Q: The target is the phosphorelay protein LuxU from Vibrionales: MEIINQKQVDRLAAEIGKENVPVLLEIFLNELAGYESTLLSLEGQEQHAYLTEVSHALKSSAASFGADALCNYSILLDKNAKLGEQLSAPSCKKEMLDLLKKTHAIYQNLFSQ

The starting design is an antibody Fv: VH: QVQLQESGPGLVKPSETLSLTCTVSGFSITVGFLHWVRQAPGKGLEWLGVIEVDGDTDYNTPFTSRLTISVDTSKNQFSLKLSSVTAADTAVYYCAREILQFLDHWGQGTLVTVSS VL: EIVLTQSPDFQSVTPKEKVTITCRASQSVGNSLHWYQQKPDQSPKLLIKHAKFLASGIPSRFSGSGSGTDFTLTINSLEAEDAATYYCQQAVSYPVTFGQGTKLEIK

Folding the sequences together gives this model.
């Protein structure tokens, strides 16, 4: 699964105007960093509650920006939480943290061009 | 330009089904979440539900048994059906697009009156 | 469900005065709190996104601040065209909720 869908990014930019992209990208990057920072300190039920919230929010944000790997994992976690699955496993946290970090790095470089 | 436009009957009889369509232009229906929000005369904004990029729907709790939101990607449209309506369902109905958890574009709204 | 409570419900304001509207969330929404302006017989219009970022075309006399549970919308020098109802909104957790609204009128 690719981290970035460049066609989707280009579509968003065309839709909203090039001048609005830096503001929305800043919002997206701050969102990713905040989720990563908070998630690092959480375990058990607090982790489950936060991942439920984060996976739901990221379905929209990641889809808008074409962050396909992050979006697909967020869809999976959101679906599993709706089915009653606990998102408290360390592996669940590790995978989300990995995707948040990778996605942030790629989109930060995209802005610096 | 991103545009959303609601359409449907302005008058619906009690106990019948309210059916509205939102026609979307200027963006693909697959790049954002699509919401229905309503506003009773003189009242605040009430969220009804959303259809998400994966086709999943979420409905506000009072409407879970009566509301269906669906999409027709070939027409770039999404729709609302609200069954068993009463006078309490009289409102202006808005469709809106979500990006990054805010509703960046709204339709002009359509008044639906529920009356005998 | 995250309840958003605005204050005040209504305010009558003289032009050029500073106006402050608050929105309090029952649970933290981080920075994901958004403001809309609705003029009579019009649809809501996005005013501020993510607590503090102005939407395109919004005059700089509008500003937003806050995080977590307490948020403020400020109109630094009110103009006649700012007479409207203002709503805060969150979508961090479903159901999406709006504040009850704050109606501003010109004295």
């Amino acid at each position: 699964m690719e981290i970035i869908n460049q066609k989707q990014v280009d579509r968003l930019a065309a839709e909203i105007g090039k001048e609005n992209v830096p503001v929305l990208l800043e919002i997206f990057l701050n969102e990713l960093a905040g989720y990563e920072s908070t998630l690092l300190s959480l375990e058990g039920q607090e982790q489950h509650a936060y991942l439920t919230e984060v996976s739901h929010a990221l379905k929209s944000s990641a889809a808008s920006f074409g962050a396909d790997a992050l979006c697909n994992y967020s869809i999976l976690l959101d679906k599993n939480a709706k089915l009653g699955e606990q998102l408290s496993a360390p592996s669940c946290k590790k995978e989300m943290l990995d995707l948040l970090k990778k996605t942030h790095a790629i989109y930060q470089n995209l802005f610096s061009q | 330009q991103v545009q959303l436009q609601e359409s449907g009957p302005g008058l619906v009889k009690p106990s019948e089904t309210l059916s509205l369509t939102c026609t979307v232009s200027g963006f693909s229906i697959t790049v954002g979440f699509l919401h229905w929000v309503r506003q009773a005369p003189g009242k605040g904004l009430e969220w009804l539900g959303v259809i998400e990029v994966d086709g999943d729907t979420d409905y506000n709790t009072p409407f879970t048994s009566r509301l269906t939101i669906s999409v027709d990607t070939s027409k770039n449209q999404f729709s609302l059906k609200l069954s068993s309506v009463t006078a309490a369902d009289t409102a202006v109905y808005y469709c809106a697009r979500e990006i990054l958890q805010f509703l960046d574009h709204w339709g002009q709204g359509t008044l639906v009156t529920v009356s005998s | 469900e995250i309840v958003l409570t605005q204050s005040p419900d209504f305010q009558s304001v003289t032009p050029k005065e500073k106006v402050t509207i608050t929105c309090r969330a029952s649970q933290s929404v981080g920075n994901s709190l958004h403001w809309y302006q609705q003029k009579p017989d019009q649809s809501p219009k996005l005013l501020i996104k993510h607590a503090k970022f102005l939407a395109s075309g919004i005059p700089s006399r509008f500003s937003g601040s806050g995080s977590g549970t307490d948020f403020t919308l400020t109109i630094n020098s009110l103009e006649a065209e700012d007479a409207a109802t203002y709503y805060c909104q969150q979508a961090v957790s479903y159901p999406v909720t709006f504040g009850q609204g704050t109606k501003l009128e010109i004295k």

With each chain numbered sequentially, how does this design sit?

A: Every structure and outcome here comes from computation, so each is a plausible prediction that no measurement has checked. In CDR-H3, heavy L100 rests against target L24, S61 and F65, heavy F102 also meets target L24, and heavy E98 hydrogen-bonds to target S60. Heavy F33 lies against target K59 and S60, while heavy R97 pairs with target E15. Acidic CDR-H2 residues form salt bridges with target K59 and K82. Light K49, H50 and F53 gather around target I27.

Q: What does heavy D54->E do?

A: It is predicted to be neutral, so the starting design remains the parent, the design on which the next step builds. In CDR-H2, the aspartate pairs with target K59 and touches target I75. The longer glutamate keeps only the latter contact, and heavy D56 loses its salt bridge to target K82. These particular charge pairs may contribute little.

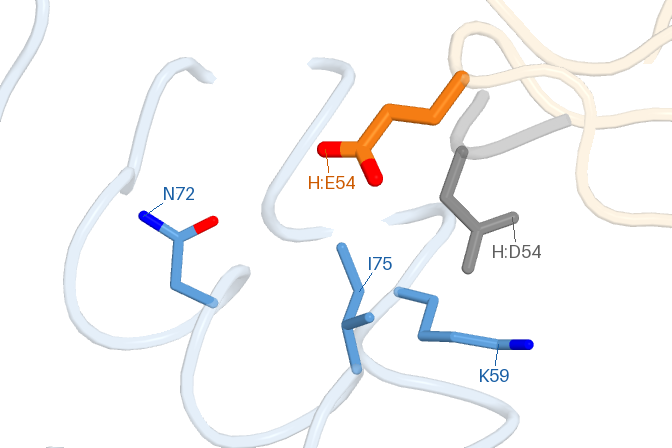
Heavy D54->E near target K59 and I75, with the old side chain gray, the new one orange and target residues blue. Here and below, any dashes link polar atoms that lie close in one sampled model; the text follows the consensus of the predictions, so the two can differ.

Q: What about heavy Q101->D with heavy F102->Y?

A: The pair is predicted to bind far more weakly and is dropped. In the parent, heavy Q101 grazes target E31, Y35, A57 and S60, and heavy F102 leans on target L24. The variant cannot be placed reliably. An aspartate might be repelled by target E31, and a hydroxyl might suit the leucine poorly, but this step cannot separate the effects.

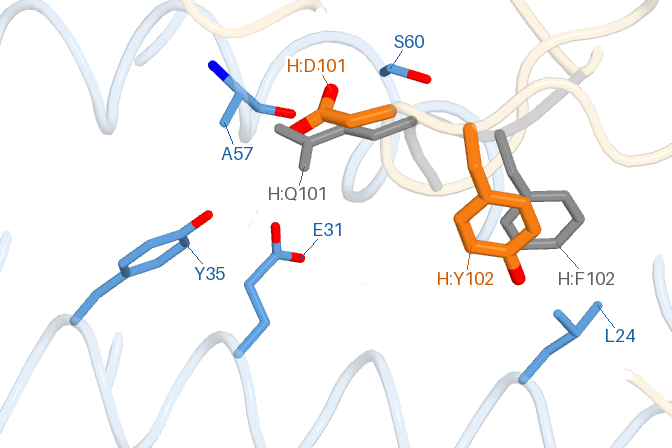
Heavy Q101->D and F102->Y with target L24, E31 and Y35.

Q: And heavy F102->R alone?

A: Predicted affinity is much lower, so phenylalanine stays. There is no dependable arrangement to inspect, but replacing the ring against target L24 with a charged side chain plausibly spoils a nonpolar contact.

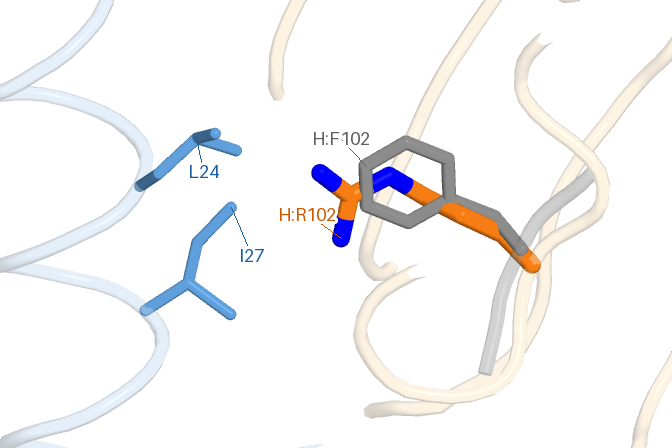
Heavy F102->R, overlaid on the parent's pose, beside target L24 and I27.

Q: How does heavy Q101->R fare?

A: It is predicted to strengthen binding, and this variant becomes the parent. Where glutamine only skims the surface, arginine forms a salt bridge with target E31. Its length and positive charge seem well matched to that carboxylate.

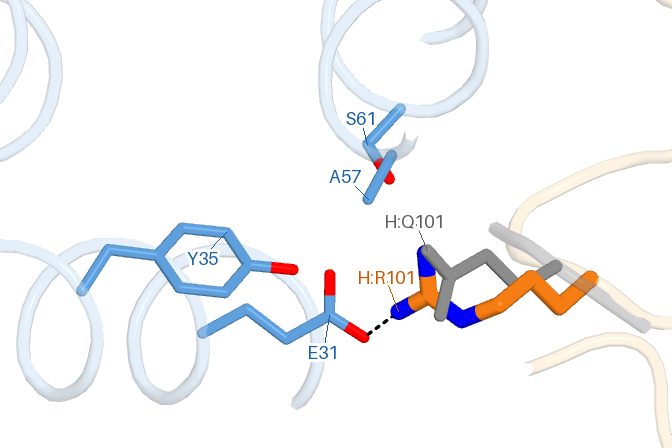
Heavy Q101->R among target E31, Y35, A57 and S61.

Q: What happens with heavy L100->A and light F53->Y?

A: The calculation disfavors them, and neither is kept. Alanine gives up the leucine's packing against target L24, S61 and F65, and only brushes nearby serines. In CDR-L2, tyrosine keeps the ring's contacts with target V23 and I27 and adds a hydrogen bond to target E26. Heavy R101 gains one to target Y35. The lost nonpolar packing probably outweighs these additions, though neither mutation is tested alone.

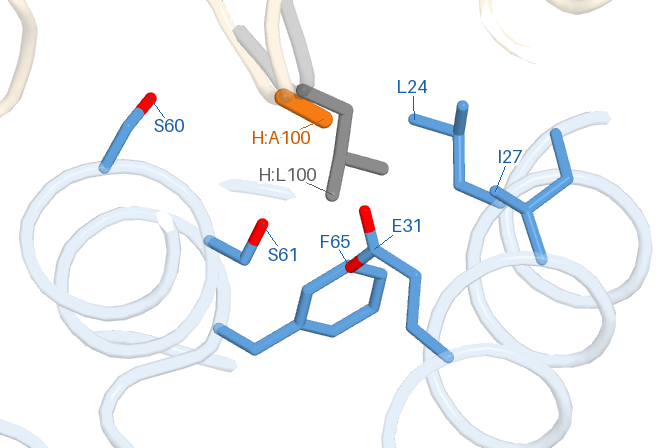
Heavy L100->A with target L24, S61 and F65.

Q: What if the step is heavy R101->Y?

A: It is predicted to bind more weakly, so arginine is retained. Tyrosine lies against target E31 but cannot form the salt bridge. That suggests charge matters here beyond simply filling the space.

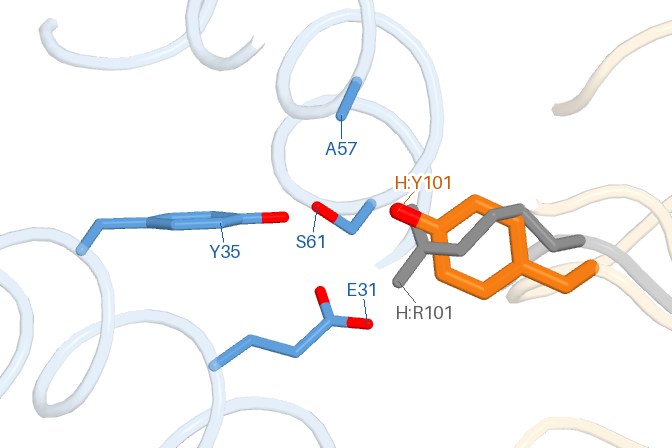
Heavy R101->Y beside target E31, Y35 and A57.

Q: How about heavy F102->I?

A: Predicted affinity is lower, and the parent stands. The phenylalanine reaches target L24, whereas isoleucine makes no consistent contact with the target. Being hydrophobic is apparently not enough, and the reach or flat shape of the ring may be needed too.

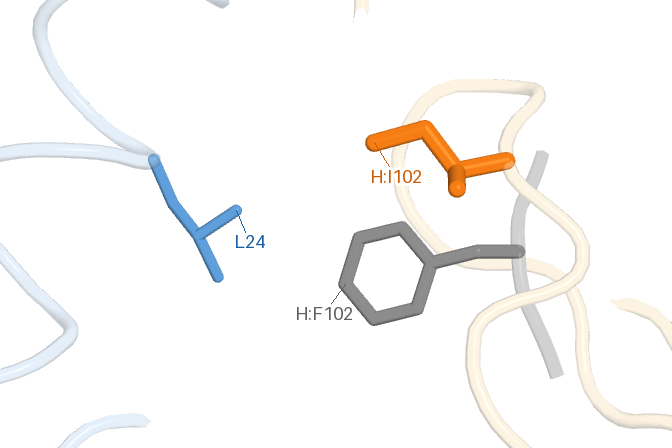
Heavy F102->I next to target L24.

Q: What comes of heavy E98->S?

A: It is predicted to be deleterious and is set aside. The glutamate's hydrogen bond to target S60 gives way to a faint touch, probably because serine is too short. Other contacts shift as well: heavy V2 leaves target E15, and heavy V31 moves from target Q8 to R11. New hydrogen bonds, from the heavy T30 backbone to target Q8 and from heavy D58 to target H56, do not appear to compensate.

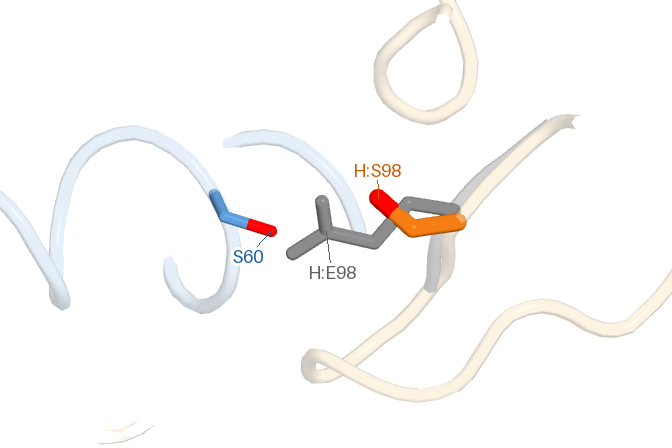
Heavy E98->S next to target S60.

Q: And heavy F33->H together with light A91->M?

A: This variant is predicted to bind more tightly and becomes the parent. In CDR-H1, histidine lies against target K59 and S60 just as phenylalanine does, while offering a smaller, more polar ring. Light position 91, in CDR-L3, has no stable target contact before or after. The gains appear elsewhere: heavy L100 adds packing against target F28 and a backbone hydrogen bond to target S64, and light K49 picks up contact with target I27. The mutations may help neighboring loops settle, but neither can be credited alone.

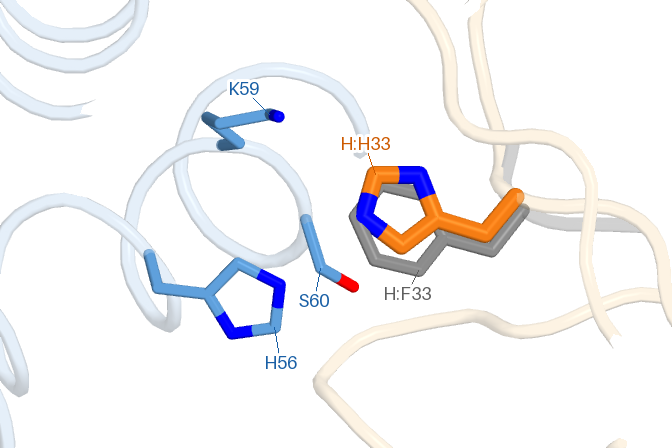
Heavy F33->H with target H56, K59 and S60.

Q: What does heavy L100->N do on that parent?

A: It is predicted to weaken binding, so leucine stays. Asparagine retains the backbone bond to target S64 and hydrogen-bonds to target S61, while heavy R101 gains a backbone bond to target S60. However, the contacts with target L24, F28 and F65 disappear. As in the alanine variant, extra hydrogen bonds seem a poor exchange for covering this hydrophobic patch.

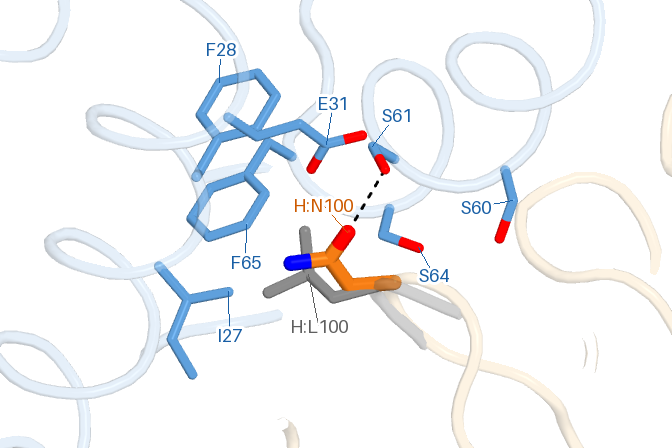
Heavy L100->N among target F28, S61, S64 and F65.

Q: What about heavy E98->Y?

A: The calculation strongly disfavors it, and it is discarded. The parent's glutamate hydrogen-bonds to target S60, but the variant's placement is too uncertain to describe. A bulky ring may fit poorly here and, like serine, fail to reproduce the carboxylate's bond.

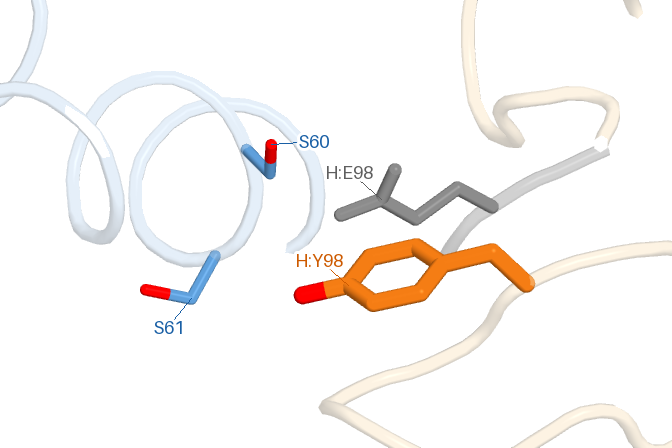
Heavy E98->Y beside target S60 and S61.

Q: How do heavy E98->L and heavy R101->L fare together?

A: Predicted affinity is far lower, and neither is carried forward. In this parent, heavy E98 bonds to target S60, and heavy R101 rests against target A57 without its earlier salt bridge showing. The variant yields no trustworthy arrangement. Leucine side chains cannot hydrogen-bond, which may make them unsuitable for this largely polar area, but each mutation's share is unknown.

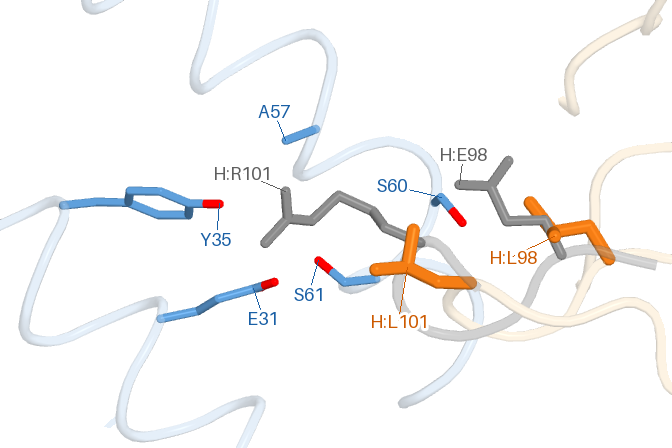
Heavy E98->L and R101->L with target E31, A57 and S60.

Q: What is the effect of light Y94->N?

A: It is predicted to be neutral, and the parent is unchanged. The CDR-L3 tyrosine sits against target H56, which the smaller asparagine hardly reaches. That ring contact seems to carry little of the interface.

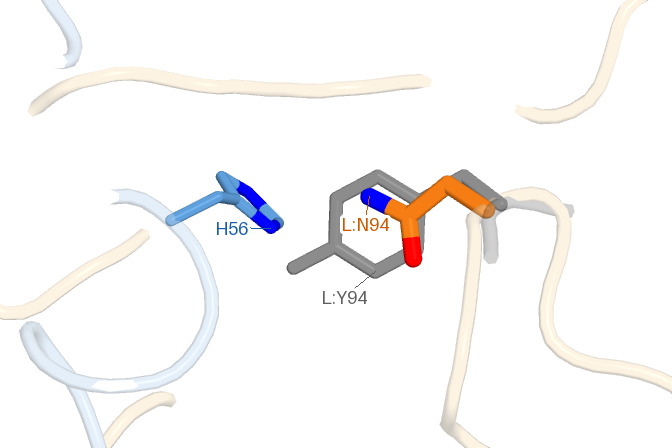
Light Y94->N next to target H56.

Q: And heavy H33->Q?

A: It is predicted to weaken binding greatly, so histidine remains. Glutamine still touches target S60 but loses target K59, which heavy V53 now contacts. The heavy L100 backbone bond to target S64 also goes, as do the contacts of heavy V2 with target E15 and heavy V31 with target Q8. Since phenylalanine and histidine both span target K59 and S60, a flat ring may brace the interface in a way that flexible glutamine cannot.

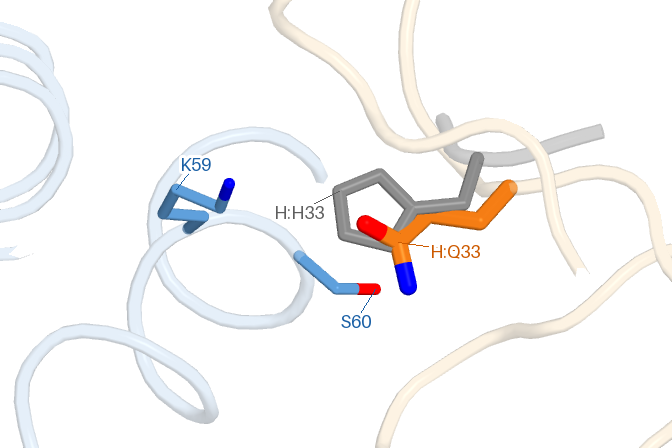
Heavy H33->Q beside target K59 and S60.

Q: What happens with heavy V31->A and light S32->L?

A: The pair is predicted to be beneficial, and both mutations enter the parent. In CDR-H1, valine rests on target Q8, whereas alanine only grazes target Q8, A63 and S64. Light position 32, in CDR-L1, makes no persistent target contact as either residue. Heavy F27 gains contact with target E15, but the contacts do not clearly explain the improvement or show which mutation supplies it.

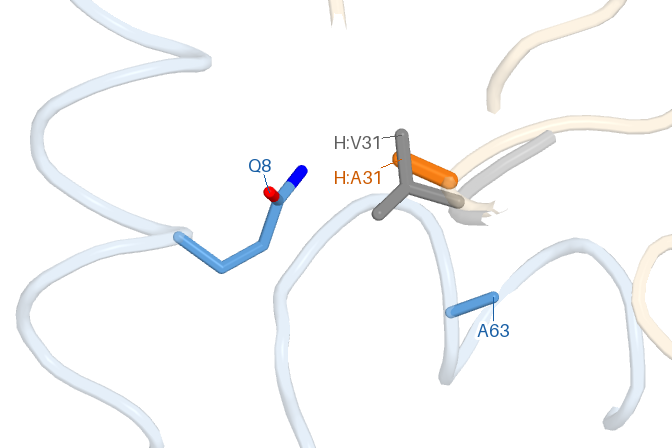
Heavy V31->A near target Q8 and A63.

Q: How about light G30->R with light F53->Y?

A: Predicted affinity is about the same, so neither is adopted. Arginine forms a salt bridge with target E53 where glycine has no regular contact. Tyrosine preserves the packing against target V23, E26 and I27 and adds a hydrogen bond to that E26. The new polar contacts may only repay the cost of taking those groups away from water.

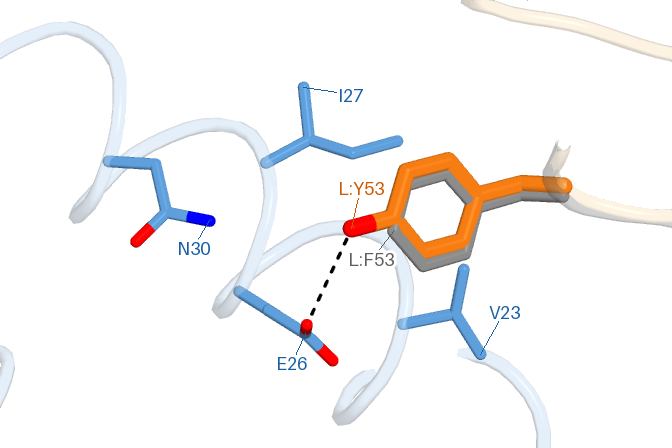
Light F53->Y with target V23, E26 and I27.

Q: What do heavy I99->L and light V96->L do?

A: Together they are predicted to be neutral, and the parent is kept. In CDR-H3, isoleucine lightly touches target L12, I16, L24 and S64, while leucine sits more firmly against target L12 and S64. Light position 96, in CDR-L3, holds no lasting target contact either way. The closer packing brings no evident net benefit.

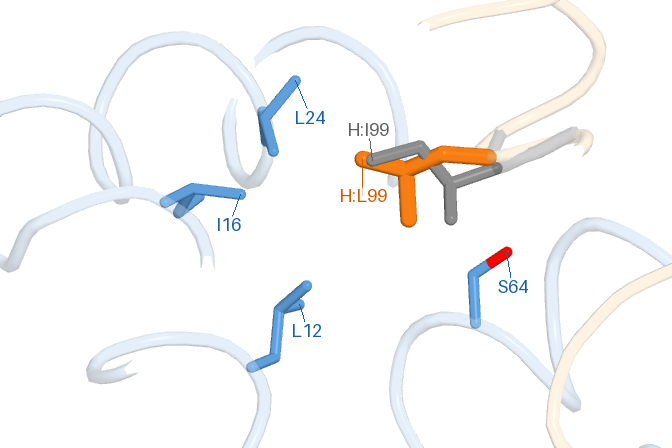
Heavy I99->L among target L12, I16, L24 and S64.

Q: Which design comes out best overall?

A: The one carrying heavy V31->A, F33->H and Q101->R with light S32->L and A91->M. It is predicted to bind far more tightly than the starting design, and its interface is modelled with confidence. Its sequence is: VH: QVQLQESGPGLVKPSETLSLTCTVSGFSITAGHLHWVRQAPGKGLEWLGVIEVDGDTDYNTPFTSRLTISVDTSKNQFSLKLSSVTAADTAVYYCAREILRFLDHWGQGTLVTVSS VL: EIVLTQSPDFQSVTPKEKVTITCRASQSVGNLLHWYQQKPDQSPKLLIKHAKFLASGIPSRFSGSGSGTDFTLTINSLEAEDAATYYCQQMVSYPVTFGQGTKLEIK

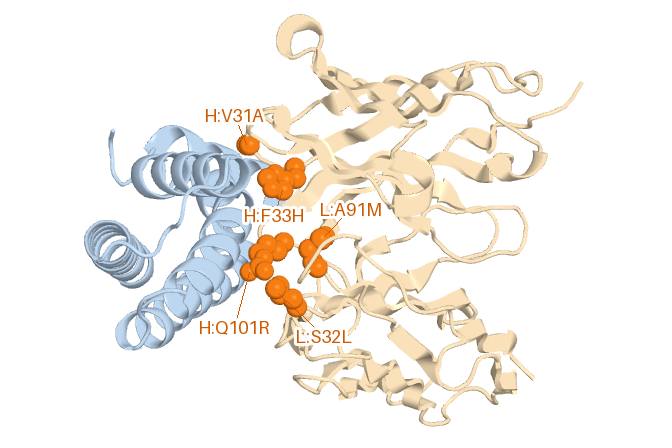
The whole final complex, with the target pale blue, the binder pale orange and side chains that differ from the start as orange spheres.

Q: What does this target want from a binder?

A: The predictions favor a CDR-H3 that combines nonpolar packing with specific polar partners. Leucine at heavy 100 covers target L24, F28 and F65, and phenylalanine at heavy 102 joins it on target L24. Glutamate at heavy 98 reaches target S60. Arginine at heavy 101 pairs with target E31 and, in the final design, hydrogen-bonds to target Y35.

Outside that loop, they favor a ring at heavy 33 against target K59 and S60. Histidine there is supported together with light M91, and heavy A31 together with light L32, so these are best treated as pairs.

The predictions argue against small or polar residues at heavy 100, arginine or isoleucine at heavy 102, replacing the glutamate at heavy 98, removing the positive charge at heavy 101, and losing the ring at heavy 33. Heavy 54 and light 94 tolerate the mutations tried, and extra polar contacts from light 30 and 53 bring no predicted gain.